Client: The target is protein DsrB from Rouxiella badensis: MGQIMKVNDLVTVKTDGGVRREGTVLEVETFYEGVMYLVALEDYPAGIWFFNESQSKDGTFVEPRDA

The starting antibody Fv, numbered sequentially along each chain, is: VH: EVKLVESGPELKKPGETVKISCKASGFTSSVYWMNWVKQAPGKGLKWMGWIFGRTLKPTYADDFKGRFAFSLETSASTAYLQINNLKNEDTATYFCARLDPFTRSMDYWGQGTTLTVSS VL: DIVMTQAPATLSVTPGDRVSLSCRASQSIGSFLYWYQQKSHESPRLLLKYASTLASGIPSRFSGSGSGSDFTLTINSVEPEDVGMYYCQNLFSPPITFGGGTKLEIK

Predicted starting complex, target first:
């Protein structure tokens, strides 16, 4: 189980091109399968949902910015 | 008290430059978008773009690319709208409005700055 | 760009009437639809967010409904102070766009 981020945390998110972008956690939803994060990006102030699977081996979509 | 206060009315001639200010007070977060919205006399609201508080990077709507520049002076909690080479069509009221990502809404608006551009 | 279309352009009512204002988006925006009131010579005031959630300090006579592309603002008993312009706004994606507005006036 990876680190669980909290509302207002500074994070990086994995995008389709593999380039990570900076964001701010707006909401956190915990499920059996993992944790959903709503993350505000520079061009998406309302946020985009990202999903961190509980057992991911290839890294996570949302990580602490200073990781 | 949280508020946005804009600079006073401007009377200008075509070809001149204007710089409108929007001073924020009572806000503590750097995660926000300061929007600029144009309202020509008797017309509706037109989004001009925004500037992101953390990166200071502006984004302009297509009609406002070129003569328009957004900036932030973070030490003074003040956003600026600069309009170069003024045209008669720039006559309007200009609002600043703060978008808060945690409420995901534009909760706070300045009182508006009236700009008149006439020959 | 997402075009926001409001109807009617002008709505003349009697105090106490229940009124509805229409807003249609040119494509689905989910629930990222916001309503503003603008009284004469004032800045816009946020009324509703996420199509249906009242903004802080807004009277409960205001309500919103809809999702996707068709939205409605309802005032369940109009008061004289409600006179003004009403704008809907897309906040789904930039460019941020507003509807053309509905003017509410008292007969």
């Amino acid at each position: 189980m990876g680190q669980i981020m909290k509302v207002n945390d500074l994070v990086t998110v994995k995008t389709d091109g593999g380039v990570r972008r900076e964001g701010t956690v707006l909401e956190v939803e915990t499920f059996y399968e993992g944790v959903m994060y709503l993350v505000a990006l520079e061009d998406y102030p309302a946020g985009i949902w990202f999903f961190n699977e509980s057992q991911s081996k290839d890294g996570t979509f949302v990580e602490p910015r200073d990781a | 008290e949280v508020k946005l206060v804009e600079s006073g009315p401007e009377l200008k001639k075509p070809g001149e430059t204007v710089k409108i200010s929007c001073k924020a007070s009572g806000f503590t977060s750097s995660v926000y978008w300061m929007n600029w919205v144009k309202q020509a006399p008797g017309k509706g609201l037109k989004w001009m773009g925004w500037i992101f508080g953390r990166t200071l990077k502006p984004t302009y709507a297509d009609d406002f690319k070129g003569r328009f520049a957004f900036s932030l002076e973070t030490s003074a909690s003040t956003a600026y709208l600069q309009i170069n080479n003024l045209k008669n069509e720039d006559t309007a009221t200009y609002f600043c409005a703060r978008l808060d990502p945690f409420t995901r809404s534009m909760d706070y608006w300045g009182q508006g700055t009236t700009l008149t551009v006439s020959s | 760009d997402i075009v926001m279309t409001q109807a009617p352009a002008t709505l003349s009512v009697t105090p106490g009437d229940r009124v509805s204002l229409s807003c249609r988006a040119s494509q689905s925006i989910g629930s990222f639809l916001y309503w503003y009131q603008q009284k004469s010579h004032e800045s816009p005031r946020l009324l509703l967010k996420y199509a249906s959630t009242l903004a802080s300090g807004i009277p409960s006579r205001f309500s919103g409904s809809g999702s996707g592309s068709d939205f409605t603002l309802t005032i369940n008993s109009v008061e004289p102070e409600d006179v003004g312009m009403y704008y809907c706004q897309n906040l789904f994606s930039p460019p941020i766009t507003f509807g053309g507005g509905t003017k509410l006036e008292i007969k």

Consultant: Every structure and change in binding here comes from computation, not measurement.

Client: Suppose we introduce heavy-chain p.Phe52Ser/p.Arg104Glu with light-chain p.Phe32Leu. What happens to binding?

Consultant: Predicted binding decreases, and the mutant has no reliable placement. Originally, heavy-chain Phe52 rests against target Glu42, light-chain Phe32 against target Ala46, and heavy-chain Arg104 forms a salt bridge with target Glu27. Removing two rings and putting acid near acid could each contribute.

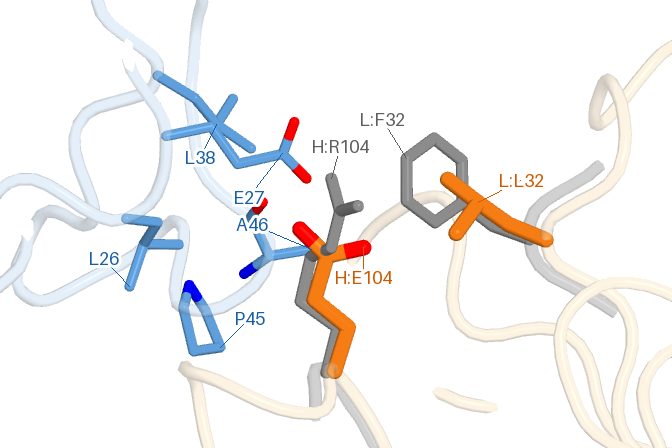
Heavy-chain p.Arg104Glu and light-chain p.Phe32Leu near target Glu27, Leu38 and Ala46, with old side chains gray, new ones orange and target residues blue. These views use one predicted model apiece and draw its polar contacts as dashes; the text goes by what most predictions agree on, which may be fewer bonds.

Client: Is heavy-chain p.Trp33Glu/p.Arg54Lys/p.Thr55Leu likely to gain or lose affinity?

Consultant: It is predicted to lose affinity, with no dependable pose. Trp33 in CDR-H1 lies against target Glu42 and Pro45 and hydrogen-bonds to the Glu42 backbone. In CDR-H2, Arg54 touches target Leu10 and hydrogen-bonds to Thr24, while Thr55 only grazes Glu42. Replacing the indole with an acid beside Glu42 is my main suspect, though it isn't isolated.

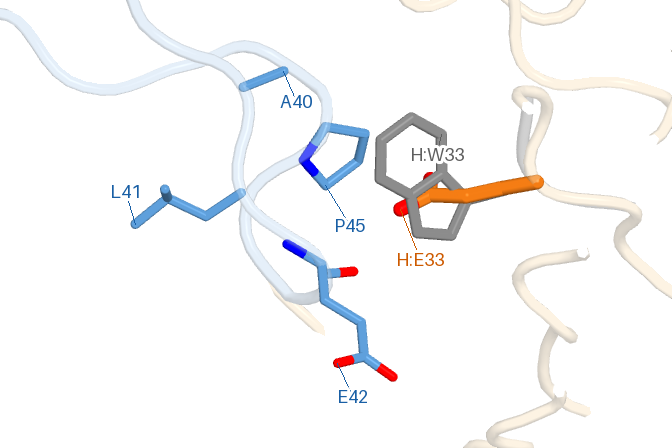
Heavy-chain p.Trp33Glu, laid onto the earlier design's pose, near target Glu42 and Pro45.

Client: Estimate whether heavy-chain p.Leu99Asn/p.Phe102Leu/p.Arg104Tyr improves, impairs or maintains binding.

Consultant: It likely impairs binding, and the model cannot place it with confidence. In the starting CDR-H3, Leu99 meets target Pro45, Phe102 covers target Val7, Asn8 and Leu26, and Arg104 pairs with target Glu27. Polar asparagine may suit the proline ring poorly, but any of the three could matter.

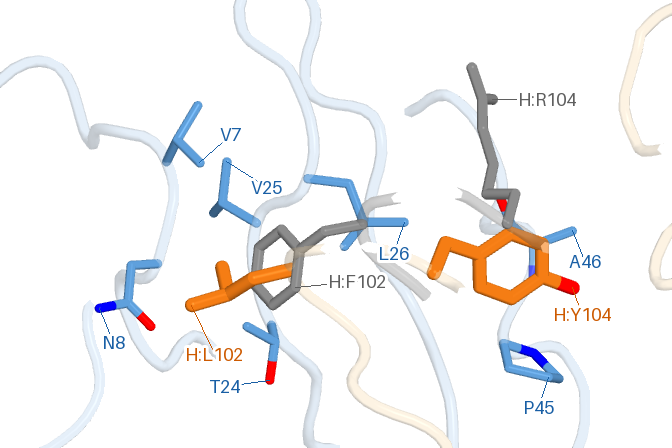
Heavy-chain p.Phe102Leu/p.Arg104Tyr near target Val7, Asn8, Leu26 and Ala46.

Client: Would swapping the current lead for heavy-chain p.Thr55Ser with light-chain p.Phe32Val/p.Leu91Phe improve our hit?

Consultant: No, the prediction is a lateral change, so the starting design stays. Light-chain Val32 loses phenylalanine's contact with target Ala46, while light-chain Phe91 reaches target Pro45 and Ala46, which leucine did not. One ring plausibly compensates for the other. Heavy-chain Ser55 still just brushes target Glu42, and heavy-chain Arg54 loses its hydrogen bond to target Thr24.

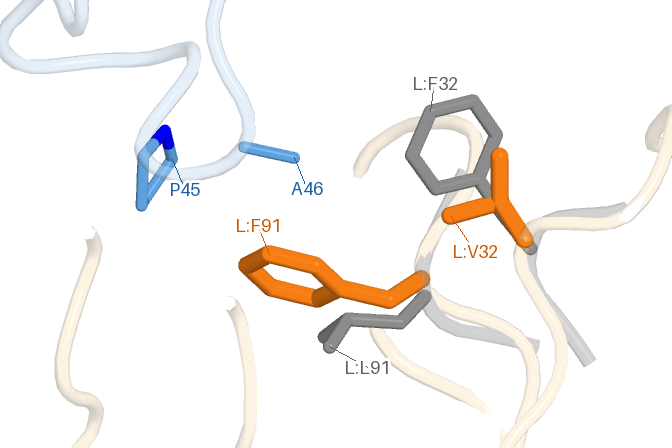
Light-chain p.Phe32Val/p.Leu91Phe beside target Pro45 and Ala46.

Client: Does heavy-chain p.Pro101Val/p.Phe102Leu/p.Arg104Gln help or hurt?

Consultant: It helps in the prediction and becomes the current lead. Val101 contacts target Thr24, where proline met Leu26, and Leu102 keeps only target Asn8. Gln104 gives up the salt bridge but lies against target Leu26 and hydrogen-bonds to the backbone of Pro45 and Ala46, a good use of a neutral amide.

In CDR-H2, Thr55 settles against target Glu42, and Arg54 trades its bond to target Thr24 for a salt bridge with Glu22, though close to the like-charged Arg65. No single mutation can take the credit.

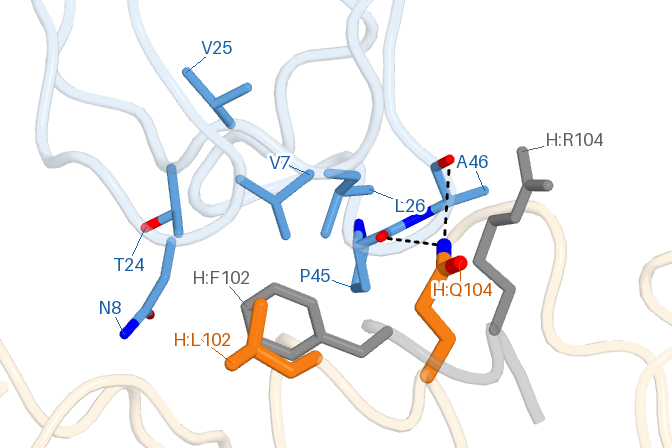
Heavy-chain p.Phe102Leu/p.Arg104Gln near target Asn8, Leu26, Pro45 and Ala46.

Client: If we add heavy-chain p.Val101Leu, what happens to binding?

Consultant: Predicted binding falls sharply, leaving no trustworthy pose. Val101 sits against target Thr24. Leucine is also hydrophobic but reaches farther, so I infer that this spot needs a compact side chain.

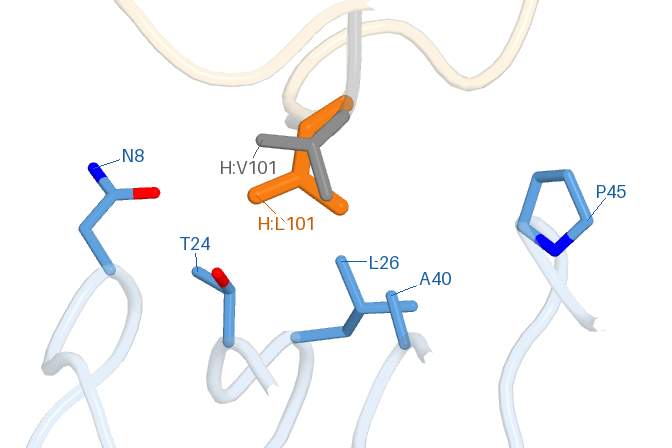
Heavy-chain p.Val101Leu near target Thr24, Leu26 and Ala40.

Client: Assess heavy-chain p.Trp33Tyr/p.Gln104Glu with light-chain p.Ser93Pro: a gain or a loss of affinity?

Consultant: A large loss is expected, and the placement is uncertain. Glutamate lacks the amide hydrogens that heavy-chain Gln104 can offer the backbone of target Pro45 and Ala46, and tyrosine may not reproduce the fit of heavy-chain Trp33 at target Glu42. Light-chain Ser93 has no lasting target contact, though proline could reshape its loop.

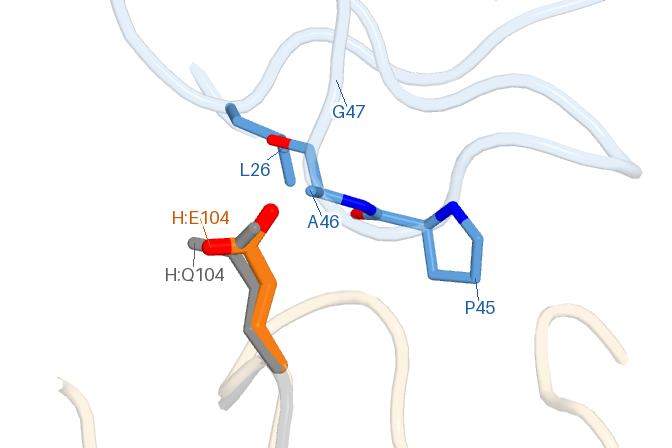
Heavy-chain p.Gln104Glu, laid onto the earlier design's pose, near target Leu26, Pro45 and Ala46.

Client: Would heavy-chain p.Trp50Asp improve, impair or maintain binding?

Consultant: It likely impairs binding severely, with no convincing modelled pose. Trp50 in CDR-H2 rests on target Pro45, and aromatic faces are good partners for proline. Aspartate removes that surface and may add repulsion from target Glu42 and Asp43.

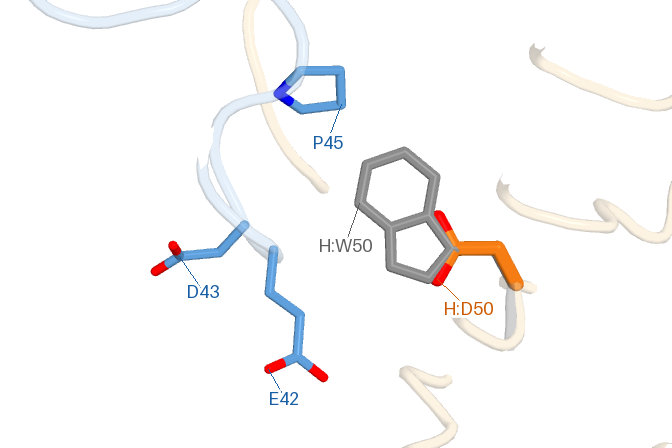
Heavy-chain p.Trp50Asp, laid onto the earlier design's pose, near target Glu42, Asp43 and Pro45.

Client: Would heavy-chain p.Trp33Phe be an improvement on the current lead?

Consultant: No, it is a major predicted setback, and the pose becomes unreliable. Phenylalanine offers target Glu42 and Pro45 a smaller ring and cannot donate a hydrogen bond to the Glu42 backbone. As this mutation stands alone, it suggests that being aromatic is not enough here.

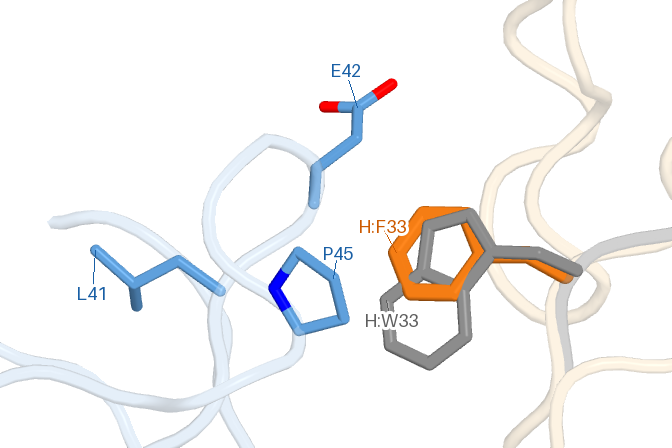
Heavy-chain p.Trp33Phe beside target Leu41, Glu42 and Pro45.

Client: Does heavy-chain p.Trp33Met/p.Thr55Arg with light-chain p.Phe32Asp help or hurt?

Consultant: It is predicted to hurt badly, with no settled placement. Methionine lacks both the ring and the donor of heavy-chain Trp33. Heavy-chain Thr55 hydrogen-bonds to target Glu42 in the current lead, and arginine may be too long there despite its complementary charge. Light-chain Asp32 also replaces the ring against target Ala46 with an acid. These effects can't be separated.

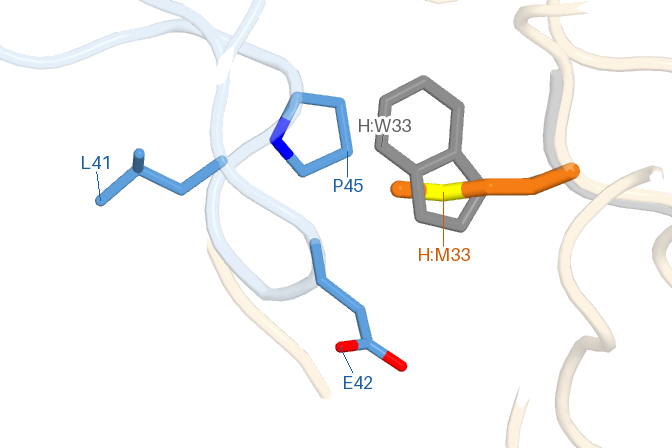
Heavy-chain p.Trp33Met, laid onto the earlier design's pose, near target Glu42 and Pro45.

Client: How does binding respond to heavy-chain p.Phe52Tyr?

Consultant: Predicted binding increases greatly, and this mutant becomes the current lead. Tyr52 lies against target Glu42 just as phenylalanine did. Its hydroxyl may suit the acidic surroundings, but no new hydrogen bond appears, so the contacts don't explain the gain.

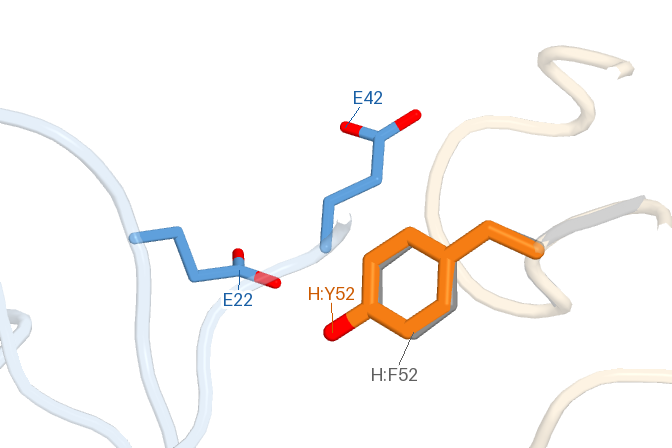
Heavy-chain p.Phe52Tyr near target Glu22 and Glu42.

Client: Is affinity likely to rise or fall with heavy-chain p.Trp50Tyr/p.Tyr52Phe/p.Leu102Ile?

Consultant: It is expected to fall steeply, and no credible pose emerges. Reverting position 52 removes the hydroxyl just gained near target Glu42, which probably costs something. Tyr50 also offers target Pro45 less surface than tryptophan, and Ile102 changes the branching of the side chain that meets target Asn8. Their shares are unknown.

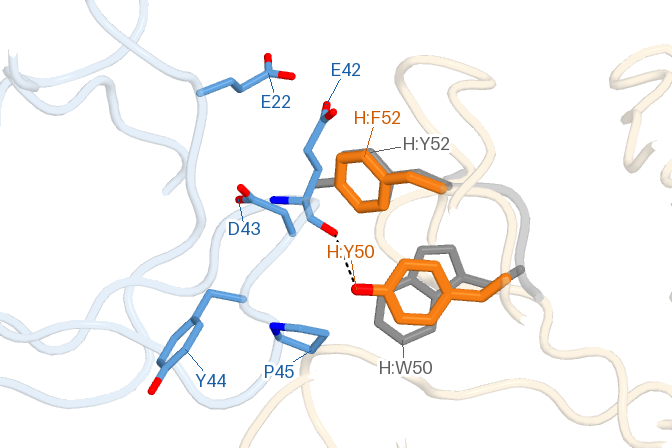
Heavy-chain p.Trp50Tyr/p.Tyr52Phe near target Glu42, Asp43 and Pro45.

Client: What is your estimate for heavy-chain p.Ser29Asp/p.Gly53Ser/p.Lys57His: improved, impaired or maintained binding?

Consultant: Binding likely improves, and all three are carried into the current lead. Positions 29 and 53 make no lasting target contact before or after. His57 only skims target Glu42, which lysine lay against, and heavy-chain Arg54 loses touch with target Leu10. An effect on loop shape is possible, but the contacts don't account for the improvement.

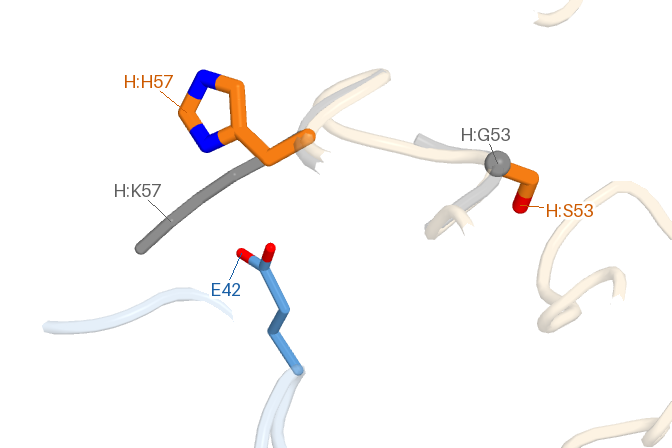
Heavy-chain p.Gly53Ser/p.Lys57His near target Glu42.

Client: Would switching to heavy-chain p.Ser30Thr improve our hit?

Consultant: No, predicted binding is about the same, so the current lead stays. Neither side chain at this CDR-H1 position keeps contact with the target, so the added methyl presumably has little to act on.

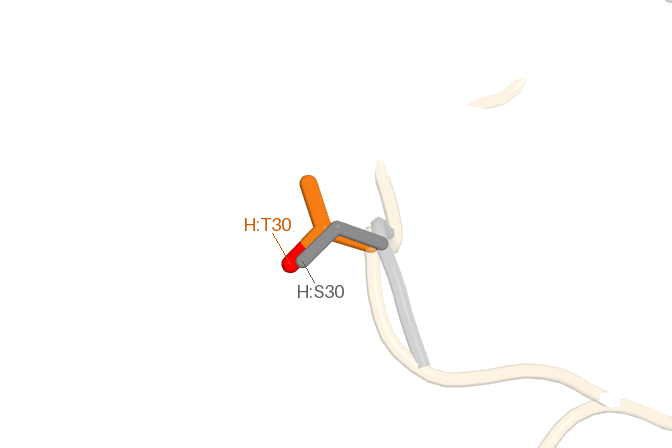
Heavy-chain p.Ser30Thr, with no target residue close enough to be drawn.

Client: Does heavy-chain p.Arg54His/p.Val101Arg with light-chain p.Pro94Tyr help or hurt?

Consultant: It hurts greatly in the prediction, leaving the pose in doubt. Histidine is unlikely to keep the salt bridge from heavy-chain Arg54 to target Glu22. Heavy-chain Arg101 puts a long, charged side chain by target Thr24, where even leucine fares poorly. Light-chain Pro94 only grazes target Asp43, and tyrosine adds bulk there. None is isolated as the cause.

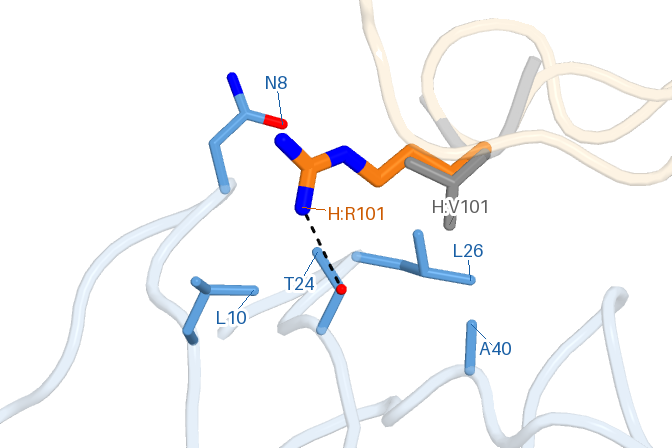
Heavy-chain p.Val101Arg near target Leu10, Thr24 and Leu26.

Client: Which design is best overall?

Consultant: The one with heavy-chain p.Ser29Asp/p.Phe52Tyr/p.Gly53Ser/p.Lys57His/p.Pro101Val/p.Phe102Leu/p.Arg104Gln and the original light chain. It is predicted to bind far better than the start, with a confidently modelled interface.

Its sequence is: VH: EVKLVESGPELKKPGETVKISCKASGFTDSVYWMNWVKQAPGKGLKWMGWIYSRTLHPTYADDFKGRFAFSLETSASTAYLQINNLKNEDTATYFCARLDVLTQSMDYWGQGTTLTVSS VL: DIVMTQAPATLSVTPGDRVSLSCRASQSIGSFLYWYQQKSHESPRLLLKYASTLASGIPSRFSGSGSGSDFTLTINSVEPEDVGMYYCQNLFSPPITFGGGTKLEIK

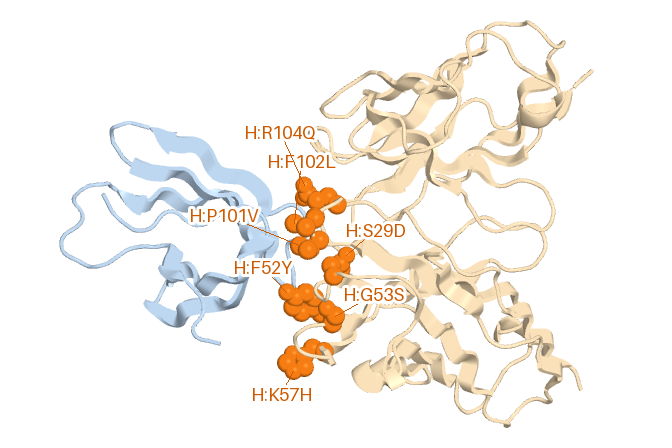
The whole final complex, with the target pale blue, the binder pale orange and the side chains that differ from the start as orange spheres.

Client: What does this target want from a binder?

Consultant: The predictions favor aromatic cover and backbone hydrogen bonds along the target loop from Glu42 to Ala46. On the heavy chain, that means Trp33 bonding to the Glu42 backbone, Trp50 and Leu99 against Pro45, and Tyr52 and Thr55 at Glu42. Gln104 supplies a neutral amide for the backbone of Pro45 and Ala46. A light-chain ring covers Ala46, from Phe32 or possibly Phe91.

On the target's strands, they favor compact heavy-chain Val101 at Thr24, Leu102 at Asn8 and positively charged Arg54 at Glu22. Single mutations support Trp33, Trp50, Tyr52 and Val101; the rest are less certain, as is the contribution of the accompanying Asp29, Ser53 and His57.

The predictions argue against replacing either tryptophan, lengthening heavy-chain position 101 or removing the Tyr52 hydroxyl. Acids at heavy-chain 33, 50 or 104 or light-chain 32 also look best avoided, though only Asp50 is assessed alone.